Q: The target is the phosphoenolpyruvate-dependent PTS family enzyme IIA component of Klebsiella pneumoniae, possibly a single domain of it: MIDNITLDNLHIGCKASNKAEVIAMIGAEFKAKGYVNQECVHFLLEREHQVSTFLGNGITLPHLPKSATDIILKTGIEIYQFPDGVIWDRSNVMFIAIGVIAKEKEHIDVLKEIASILAMS

The starting binder is a nanobody, numbered sequentially rather than by an antibody scheme: EVKLVESGGGLVQPGGSLRLSCAASGSLFSLTIVGWYRQTPGKQRDLVADIIGYTAIEYGDSVKGRFTISRDNTKNTVYLQMNSLKPEDTAVYYCYGRDFEGDPYWGQGTQVTVSS

Predicted complex (target, then binder):
Amino acid sequence: MIDNITLDNLHIGCKASNKAEVIAMIGAEFKAKGYVNQECVHFLLEREHQVSTFLGNGITLPHLPKSATDIILKTGIEIYQFPDGVIWDRSNVMFIAIGVIAKEKEHIDVLKEIASILAMS
Amino acid sequence: EVKLVESGGGLVQPGGSLRLSCAASGSLFSLTIVGWYRQTPGKQRDLVADIIGYTAIEYGDSVKGRFTISRDNTKNTVYLQMNSLKPEDTAVYYCYGRDFEGDPYWGQGTQVTVSS
Repeated sequence: MIDNITLDNLHIGCKASNKAEVIAMIGAEFKAKGYVNQECVHFLLEREHQVSTFLGNGITLPHLPKSATDIILKTGIEIYQFPDGVIWDRSNVMFIAIGVIAKEKEHIDVLKEIASILAMS
Repeated sequence: EVKLVESGGGLVQPGGSLRLSCAASGSLFSLTIVGWYRQTPGKQRDLVADIIGYTAIEYGDSVKGRFTISRDNTKNTVYLQMNSLKPEDTAVYYCYGRDFEGDPYWGQGTQVTVSS
């Protein structure tokens, strides 16, 4: 699991006009950092379309649908802070997006780490 | 798949207290939302209390100050401490959860009756 968040996993001062731009940014980073073996933005959009990943308190958890977990090369999270906010759903505004990539059987450990991060905020 | 099982309901006099428990069959961390709803006959289920994103707590207006939701992650159990109970709190109380994939889960419900 991820034991520590480094400067490479924390993205401060991000800007985007809408949800699709945020998801495209995250998907591009997942590919560039070697989390996945192929482009994955369409999978992230597909998962978001099924049921929003918005958790309240301005936080969202973009991640891959179960059907796409076979493209995952390594487990991790990437945290993006949007100081100006991004409209996410109807009247929900997102300020922190936590992009989640987890190999099979590592989901609970990632969710525990996320819970720990959220408790510190 | 997660199963939610409520316990602790019953008959209590006005002004009394009850503690409801909701045991999850797996890790509570798999549920990004957990909470309690209640339903009276002929009405829709109303939010009583929930924990959103593991840390953010919401209460229904009618129970603020009287009810406290909490969770024990080692026992995978969610609690609802109900104090200063009133006849209008009489309802079936349902444990509720939503997992990381967005799927909802409901318990079977437990009856709480506040009557002299």

How does it sit on the target?

A: The structures here are computed, so every effect on binding is a prediction rather than a measurement. In the binder's CDR3 loop, Phe100 nestles among target Leu61, His63, Val100 and Leu111, while Glu101 forms a salt bridge with target Arg47 and touches Lys66. In CDR1, Phe29 lies against target Lys112 and Ala115, and Thr32 meets target Leu55. From CDR2, Ile52 also reaches that leucine, while Tyr54 and Thr55 rest on the target helix bearing Ala115, Leu118 and Ala119.

Q: The first step changes binder phenylalanine 100 to glutamine. What happens?

A: Besides its ring contacts, Phe100 makes backbone hydrogen bonds to target Arg47 and His63. The substitution is predicted to be severely damaging, so the starting design remains the running best. No reliable binding arrangement emerges, probably because a polar amide is a poor replacement for a ring in such greasy surroundings.

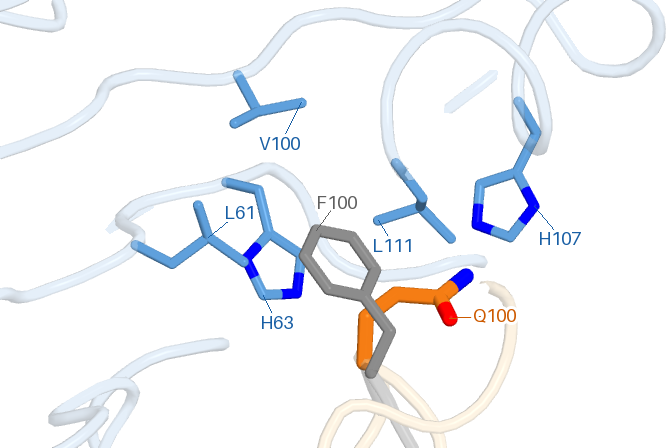
Phenylalanine 100 to glutamine near target Leu61, His63 and Leu111, with the old side chain gray, the new one orange and target residues blue. Dashes in these pictures mark polar contacts in a single prediction; a bond that most other predictions lack is treated as absent in the text.

Q: What about binder glycine 102 to tryptophan?

A: Gly102 only grazes target Arg47 and Val51. The variant is expected to be a weaker binder and is dropped. The tryptophan lies against Val51, and binder Asp103 gains a salt bridge with target Lys66, so the contacts do not explain the decline.

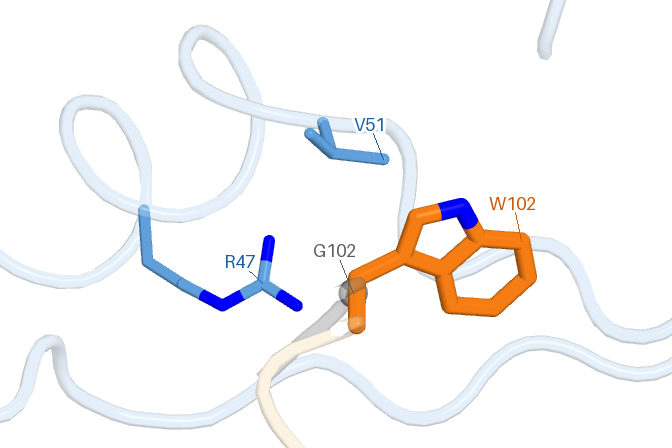
Glycine 102 to tryptophan, beside target Arg47 and Val51.

Q: And binder glycine 53 to leucine?

A: Gly53 hardly reaches target Leu55 and Leu118. This substitution is predicted to be advantageous and enters the running best. Leu53 presses against both leucines and target Leu61, likely filling hydrophobic space that glycine leaves empty. The nanobody also shifts: its Ile33, Ile52 and Tyr54 gain target Leu55, Gly56 and Leu111 respectively, while Phe29 leaves target Ala115 and Thr55 leaves target Ala119.

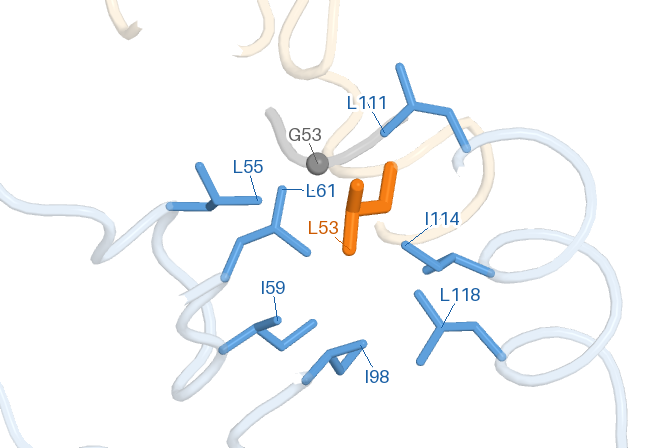
Glycine 53 to leucine, among target Leu55, Leu61 and Leu118.

Q: With Leu53 in place, how does binder tyrosine 54 to valine fare?

A: Tyr54 covers target Leu111, Lys112 and Ala115. Valine is predicted to be tolerated, with no real change, and is not carried forward. It keeps Leu111 and Ala115, suggesting that a small hydrophobic group suffices. Elsewhere, binder Thr32 gains target Leu55 and Leu53 gains target Leu111, while Phe100 loses target Val100.

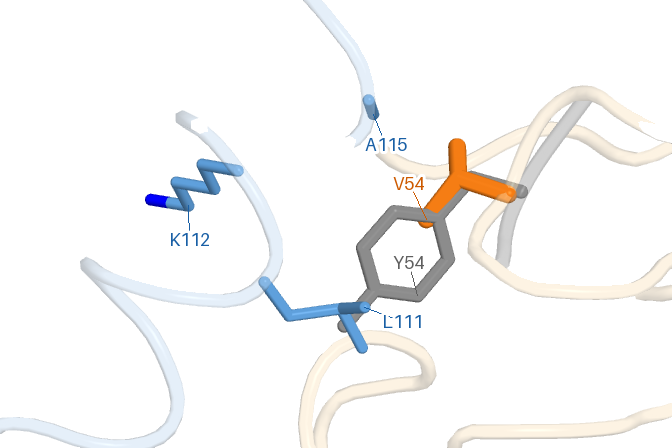
Tyrosine 54 to valine, facing target Leu111, Lys112 and Ala115.

Q: What does binder phenylalanine 100 to asparagine do?

A: In the running best, the ring touches target His107 as well as Leu61, His63, Val100 and Leu111. A far weaker binder is expected, and Phe100 stays. The variant cannot be placed with confidence; asparagine is presumably too short and polar for this pocket.

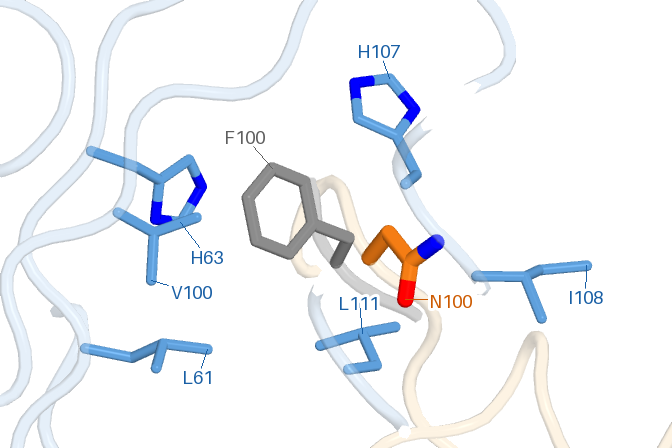
Phenylalanine 100 to asparagine, overlaid on the earlier pose near target Leu61, His63 and His107.

Q: And binder phenylalanine 100 to arginine?

A: The same ring contacts are at stake. Arginine is predicted to be highly damaging and is discarded, with no dependable bound position. It has ample length, but would probably bring a charge into a largely nonpolar site.

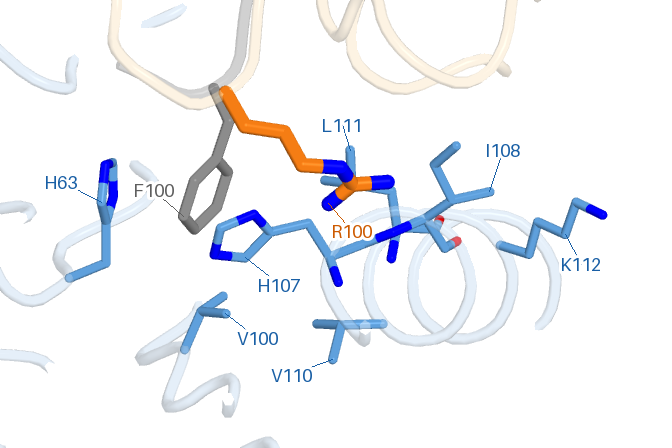
Phenylalanine 100 to arginine, overlaid on the earlier pose near target His63, His107 and Leu111.

Q: Suppose binder tyrosine 54 to glutamate comes with phenylalanine 100 to threonine?

A: Tyr54 lies along target Leu111, Lys112 and Ala115, and Phe100 fills its pocket beside target His63. The pair is expected to give a much weaker binder and is not kept. No convincing complex results. Losing Phe100 could be enough, given the earlier steps, but the glutamate's share cannot be separated.

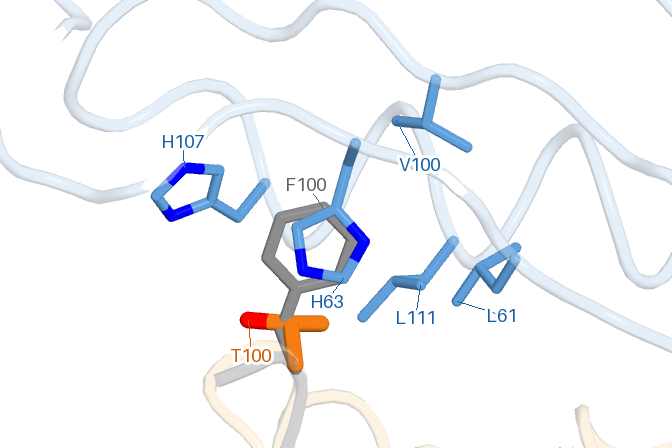
Phenylalanine 100 to threonine, overlaid on the earlier pose near target Leu61, His63 and Val100.

Q: How about binder threonine 32 to arginine with isoleucine 52 to valine?

A: Thr32 currently touches target Leu111, and Ile52 meets target Leu55 and Gly56. Together the substitutions are predicted to be very damaging, leaving the running best unchanged. Arg32 settles on Leu55, which Val52 scarcely reaches. As the nanobody moves, its Ser27, Phe29 and Thr55 gain target Ile108, Ala115 and Ala119 respectively, while its Ile33, Leu53 and Tyr54 lose target Leu55, Leu61 and Leu111. The lost leucine contacts may outweigh the gains, though neither substitution can be blamed alone.

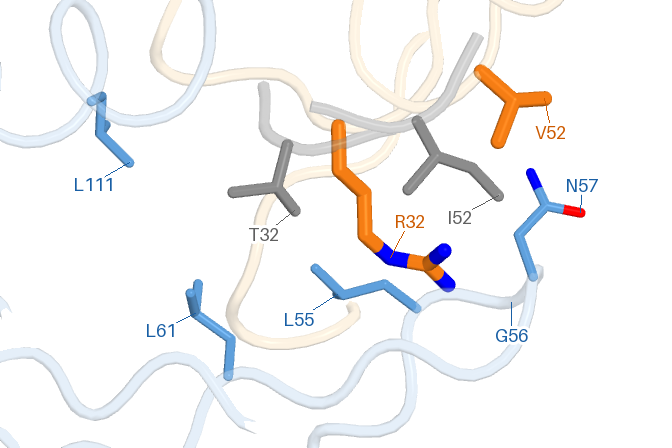
Isoleucine 52 to valine and threonine 32 to arginine, near target Leu55, Gly56 and Leu111.

Q: What follows from binder phenylalanine 29 to leucine?

A: Phe29 leans on target Lys112. The variant is expected to be a stronger binder and becomes the running best. Leu29 meets target Ile108 instead, plausibly a better hydrophobic match. Binder Thr32, Thr55 and Glu58 also pick up target Leu55, Leu118 and Gly56 respectively, so some benefit may come from closer seating overall.

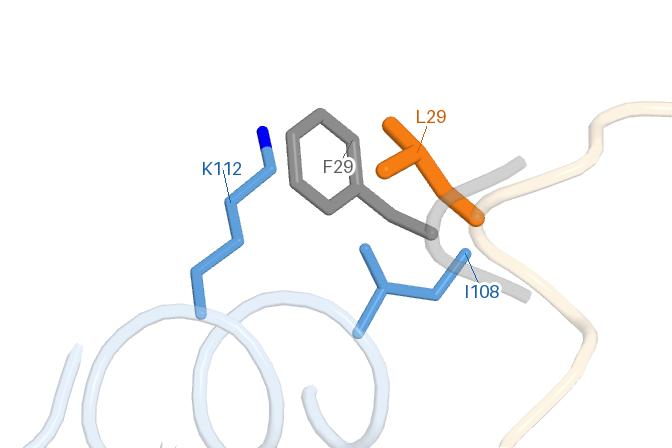
Phenylalanine 29 to leucine, beside target Ile108 and Lys112.

Q: The next step pairs binder threonine 55 to phenylalanine with glutamate 58 to histidine. What is the prediction?

A: Thr55 touches target Ala115 and Leu118. Glu58 rests on target Gly56 and hydrogen bonds to the backbone of target Asn57. The combination is predicted to be damaging and is set aside. Phe55 adds target Ala119, but His58 finds no lasting partner. Binder Leu53 trades target Leu61 and Leu118 for Ile59, and Glu101 gains a salt bridge with target Arg47. The missing hydrogen bond, the bulky ring or both could be responsible.

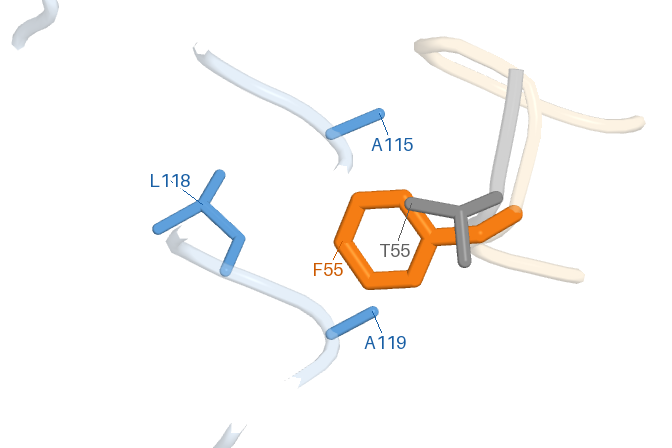
Threonine 55 to phenylalanine, against target Ala115, Leu118 and Ala119.

Q: And binder glutamate 58 to aspartate with arginine 98 to methionine?

A: Glu58 holds the target's Gly56 and Asn57 loop, whereas Arg98 merely brushes target Val51. This design is expected to be a far weaker binder, and both original residues stay. Its placement is too uncertain for contacts to be read. Aspartate may fall short of the target backbone, or methionine may unsettle CDR3; this step cannot distinguish them.

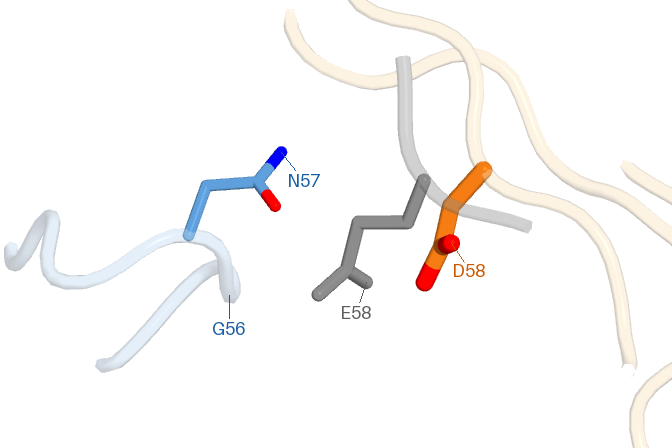
Glutamate 58 to aspartate, overlaid on the earlier pose beside target Gly56 and Asn57.

Q: What of binder leucine 29 to phenylalanine plus isoleucine 52 to leucine?

A: Leu29 contacts target Ile108, and Ile52 spans target Leu55 and Gly56. The change is predicted to be strongly damaging and is not adopted. Phe29 returns to target Lys112 and Ala115, and Leu52 retains only Leu55. Binder Thr32, Tyr54 and Thr55 lose target Leu111, Lys112 and Ala115 respectively. Undoing the earlier gain at position 29 likely contributes, and altered branching at 52 may add to the cost.

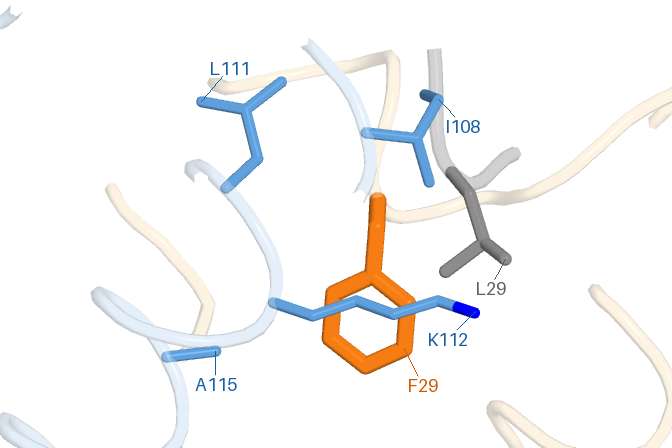
Leucine 29 to phenylalanine, near target Ile108, Lys112 and Ala115.

Q: How does binder tyrosine 54 to glutamine compare with the running best?

A: Tyr54 still lies across target Leu111, Lys112 and Ala115. Glutamine is expected to make a weaker binder, so tyrosine remains. Gln54 keeps only Ala115. Since the tolerated valine also holds Leu111, nonpolar contact with that leucine seems to matter more than aromaticity.

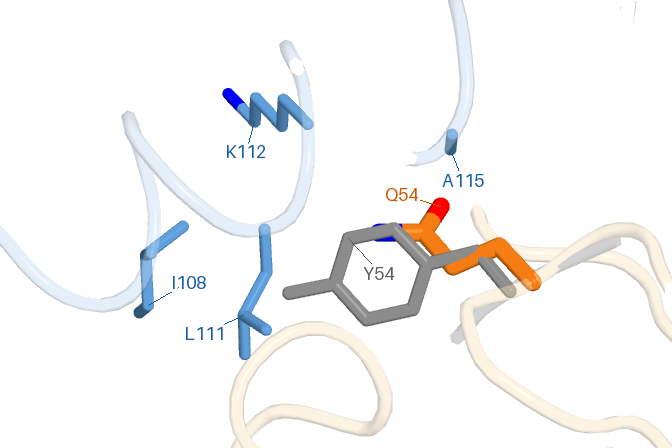
Tyrosine 54 to glutamine, facing target Leu111, Lys112 and Ala115.

Q: What happens with binder leucine 53 to valine and alanine 56 to valine?

A: Leu53 sits against target Leu55, Leu61 and Leu118, while Ala56 just skims target Asn57 and Ile59. The pair is predicted to be advantageous, and both valines join the running best. Val53 now meets target Leu111, Ile114 and Ala115, and Val56 covers target Asn57, Ile59 and Leu118. Binder Thr32 gives up target Leu55, and Thr55 gives up target Leu118. The valines appear to spread over more hydrophobic surface, but neither can be credited separately.

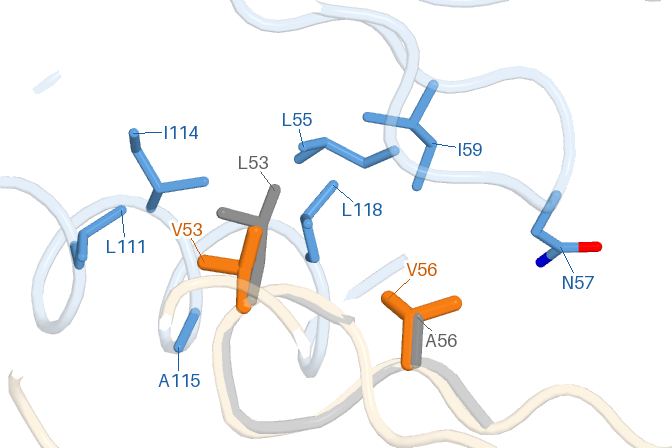
Leucine 53 to valine and alanine 56 to valine, among target Asn57, Ile59, Leu111, Ile114 and Leu118.

Q: And binder arginine 98 to lysine?

A: Arg98 has only a glancing contact with target Val51. Lysine is predicted to be tolerated, faring about equally, and the running best keeps arginine. Lys98 makes no consistent target contact, so this charge-preserving swap probably has little to lose.

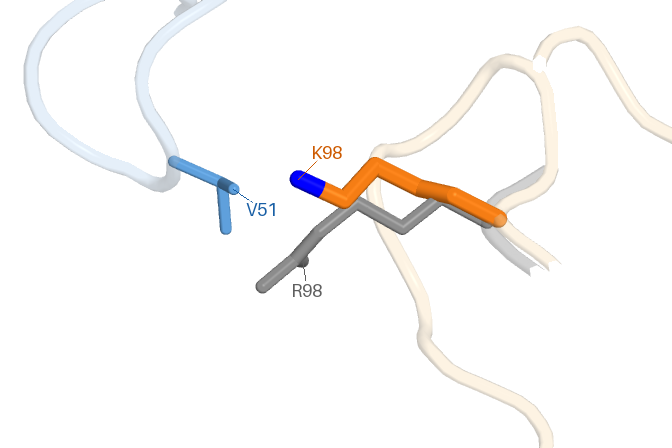
Arginine 98 to lysine, near target Val51.

Q: What about binder threonine 55 to phenylalanine by itself?

A: Thr55 now touches only target Ala115. The result is expected to be a weaker binder, and threonine is retained. Phe55 reaches target Ala115, Leu118 and Ala119, but binder Val53 loses Ala115 and Val56 loses Leu118. The ring seems to displace its neighbors, echoing the contacts Leu53 loses when this substitution accompanies His58.

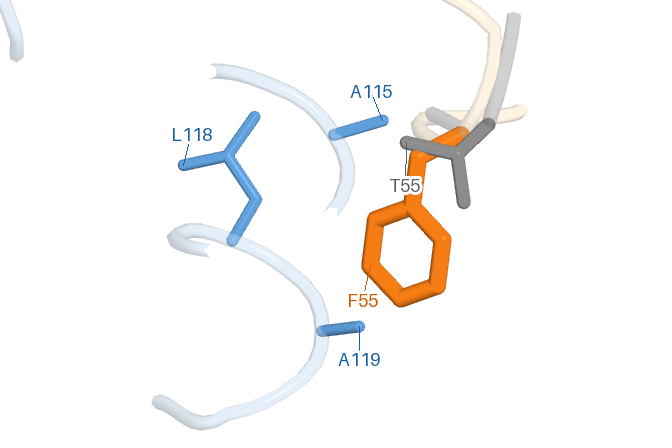
Threonine 55 to phenylalanine, beside target Ala115, Leu118 and Ala119.

Q: Where does that leave the design?

A: The overall best carries phenylalanine 29 to leucine, glycine 53 to valine (by way of leucine) and alanine 56 to valine. Its interface is modeled with confidence, and it is expected to be a much stronger binder than the start. Its sequence is: EVKLVESGGGLVQPGGSLRLSCAASGSLLSLTIVGWYRQTPGKQRDLVADIIVYTVIEYGDSVKGRFTISRDNTKNTVYLQMNSLKPEDTAVYYCYGRDFEGDPYWGQGTQVTVSS

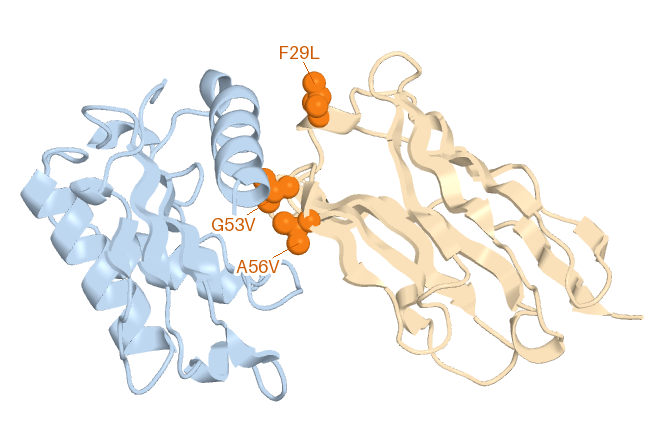
The whole final complex, with the target pale blue, the binder pale orange and side chains that differ from the start as orange spheres.

Q: What does this target want from a binder?

A: The predictions favor phenylalanine at binder position 100, enclosed by target Leu61, His63, Val100, His107 and Leu111, with the CDR3 backbone hydrogen bonding to target Arg47 and His63. Around that anchor they favor moderately sized hydrophobic side chains: leucine at 29 against target Ile108, and valines together at 53 and 56 across the target helix and the Ile59 loop. Binder position 54 suits tyrosine or valine, either of which reaches target Leu111. Keeping binder Ile52 on target Leu55 and Glu58 on the backbone of target Asn57 also looks sensible, though that evidence comes only from paired substitutions.

They disfavor polar or charged replacements at binder position 100, glutamine at 54, phenylalanine at 55 and tryptophan at 102. Both added rings make new contacts yet are predicted to weaken binding, so a side chain is best judged by its effect on the whole interface.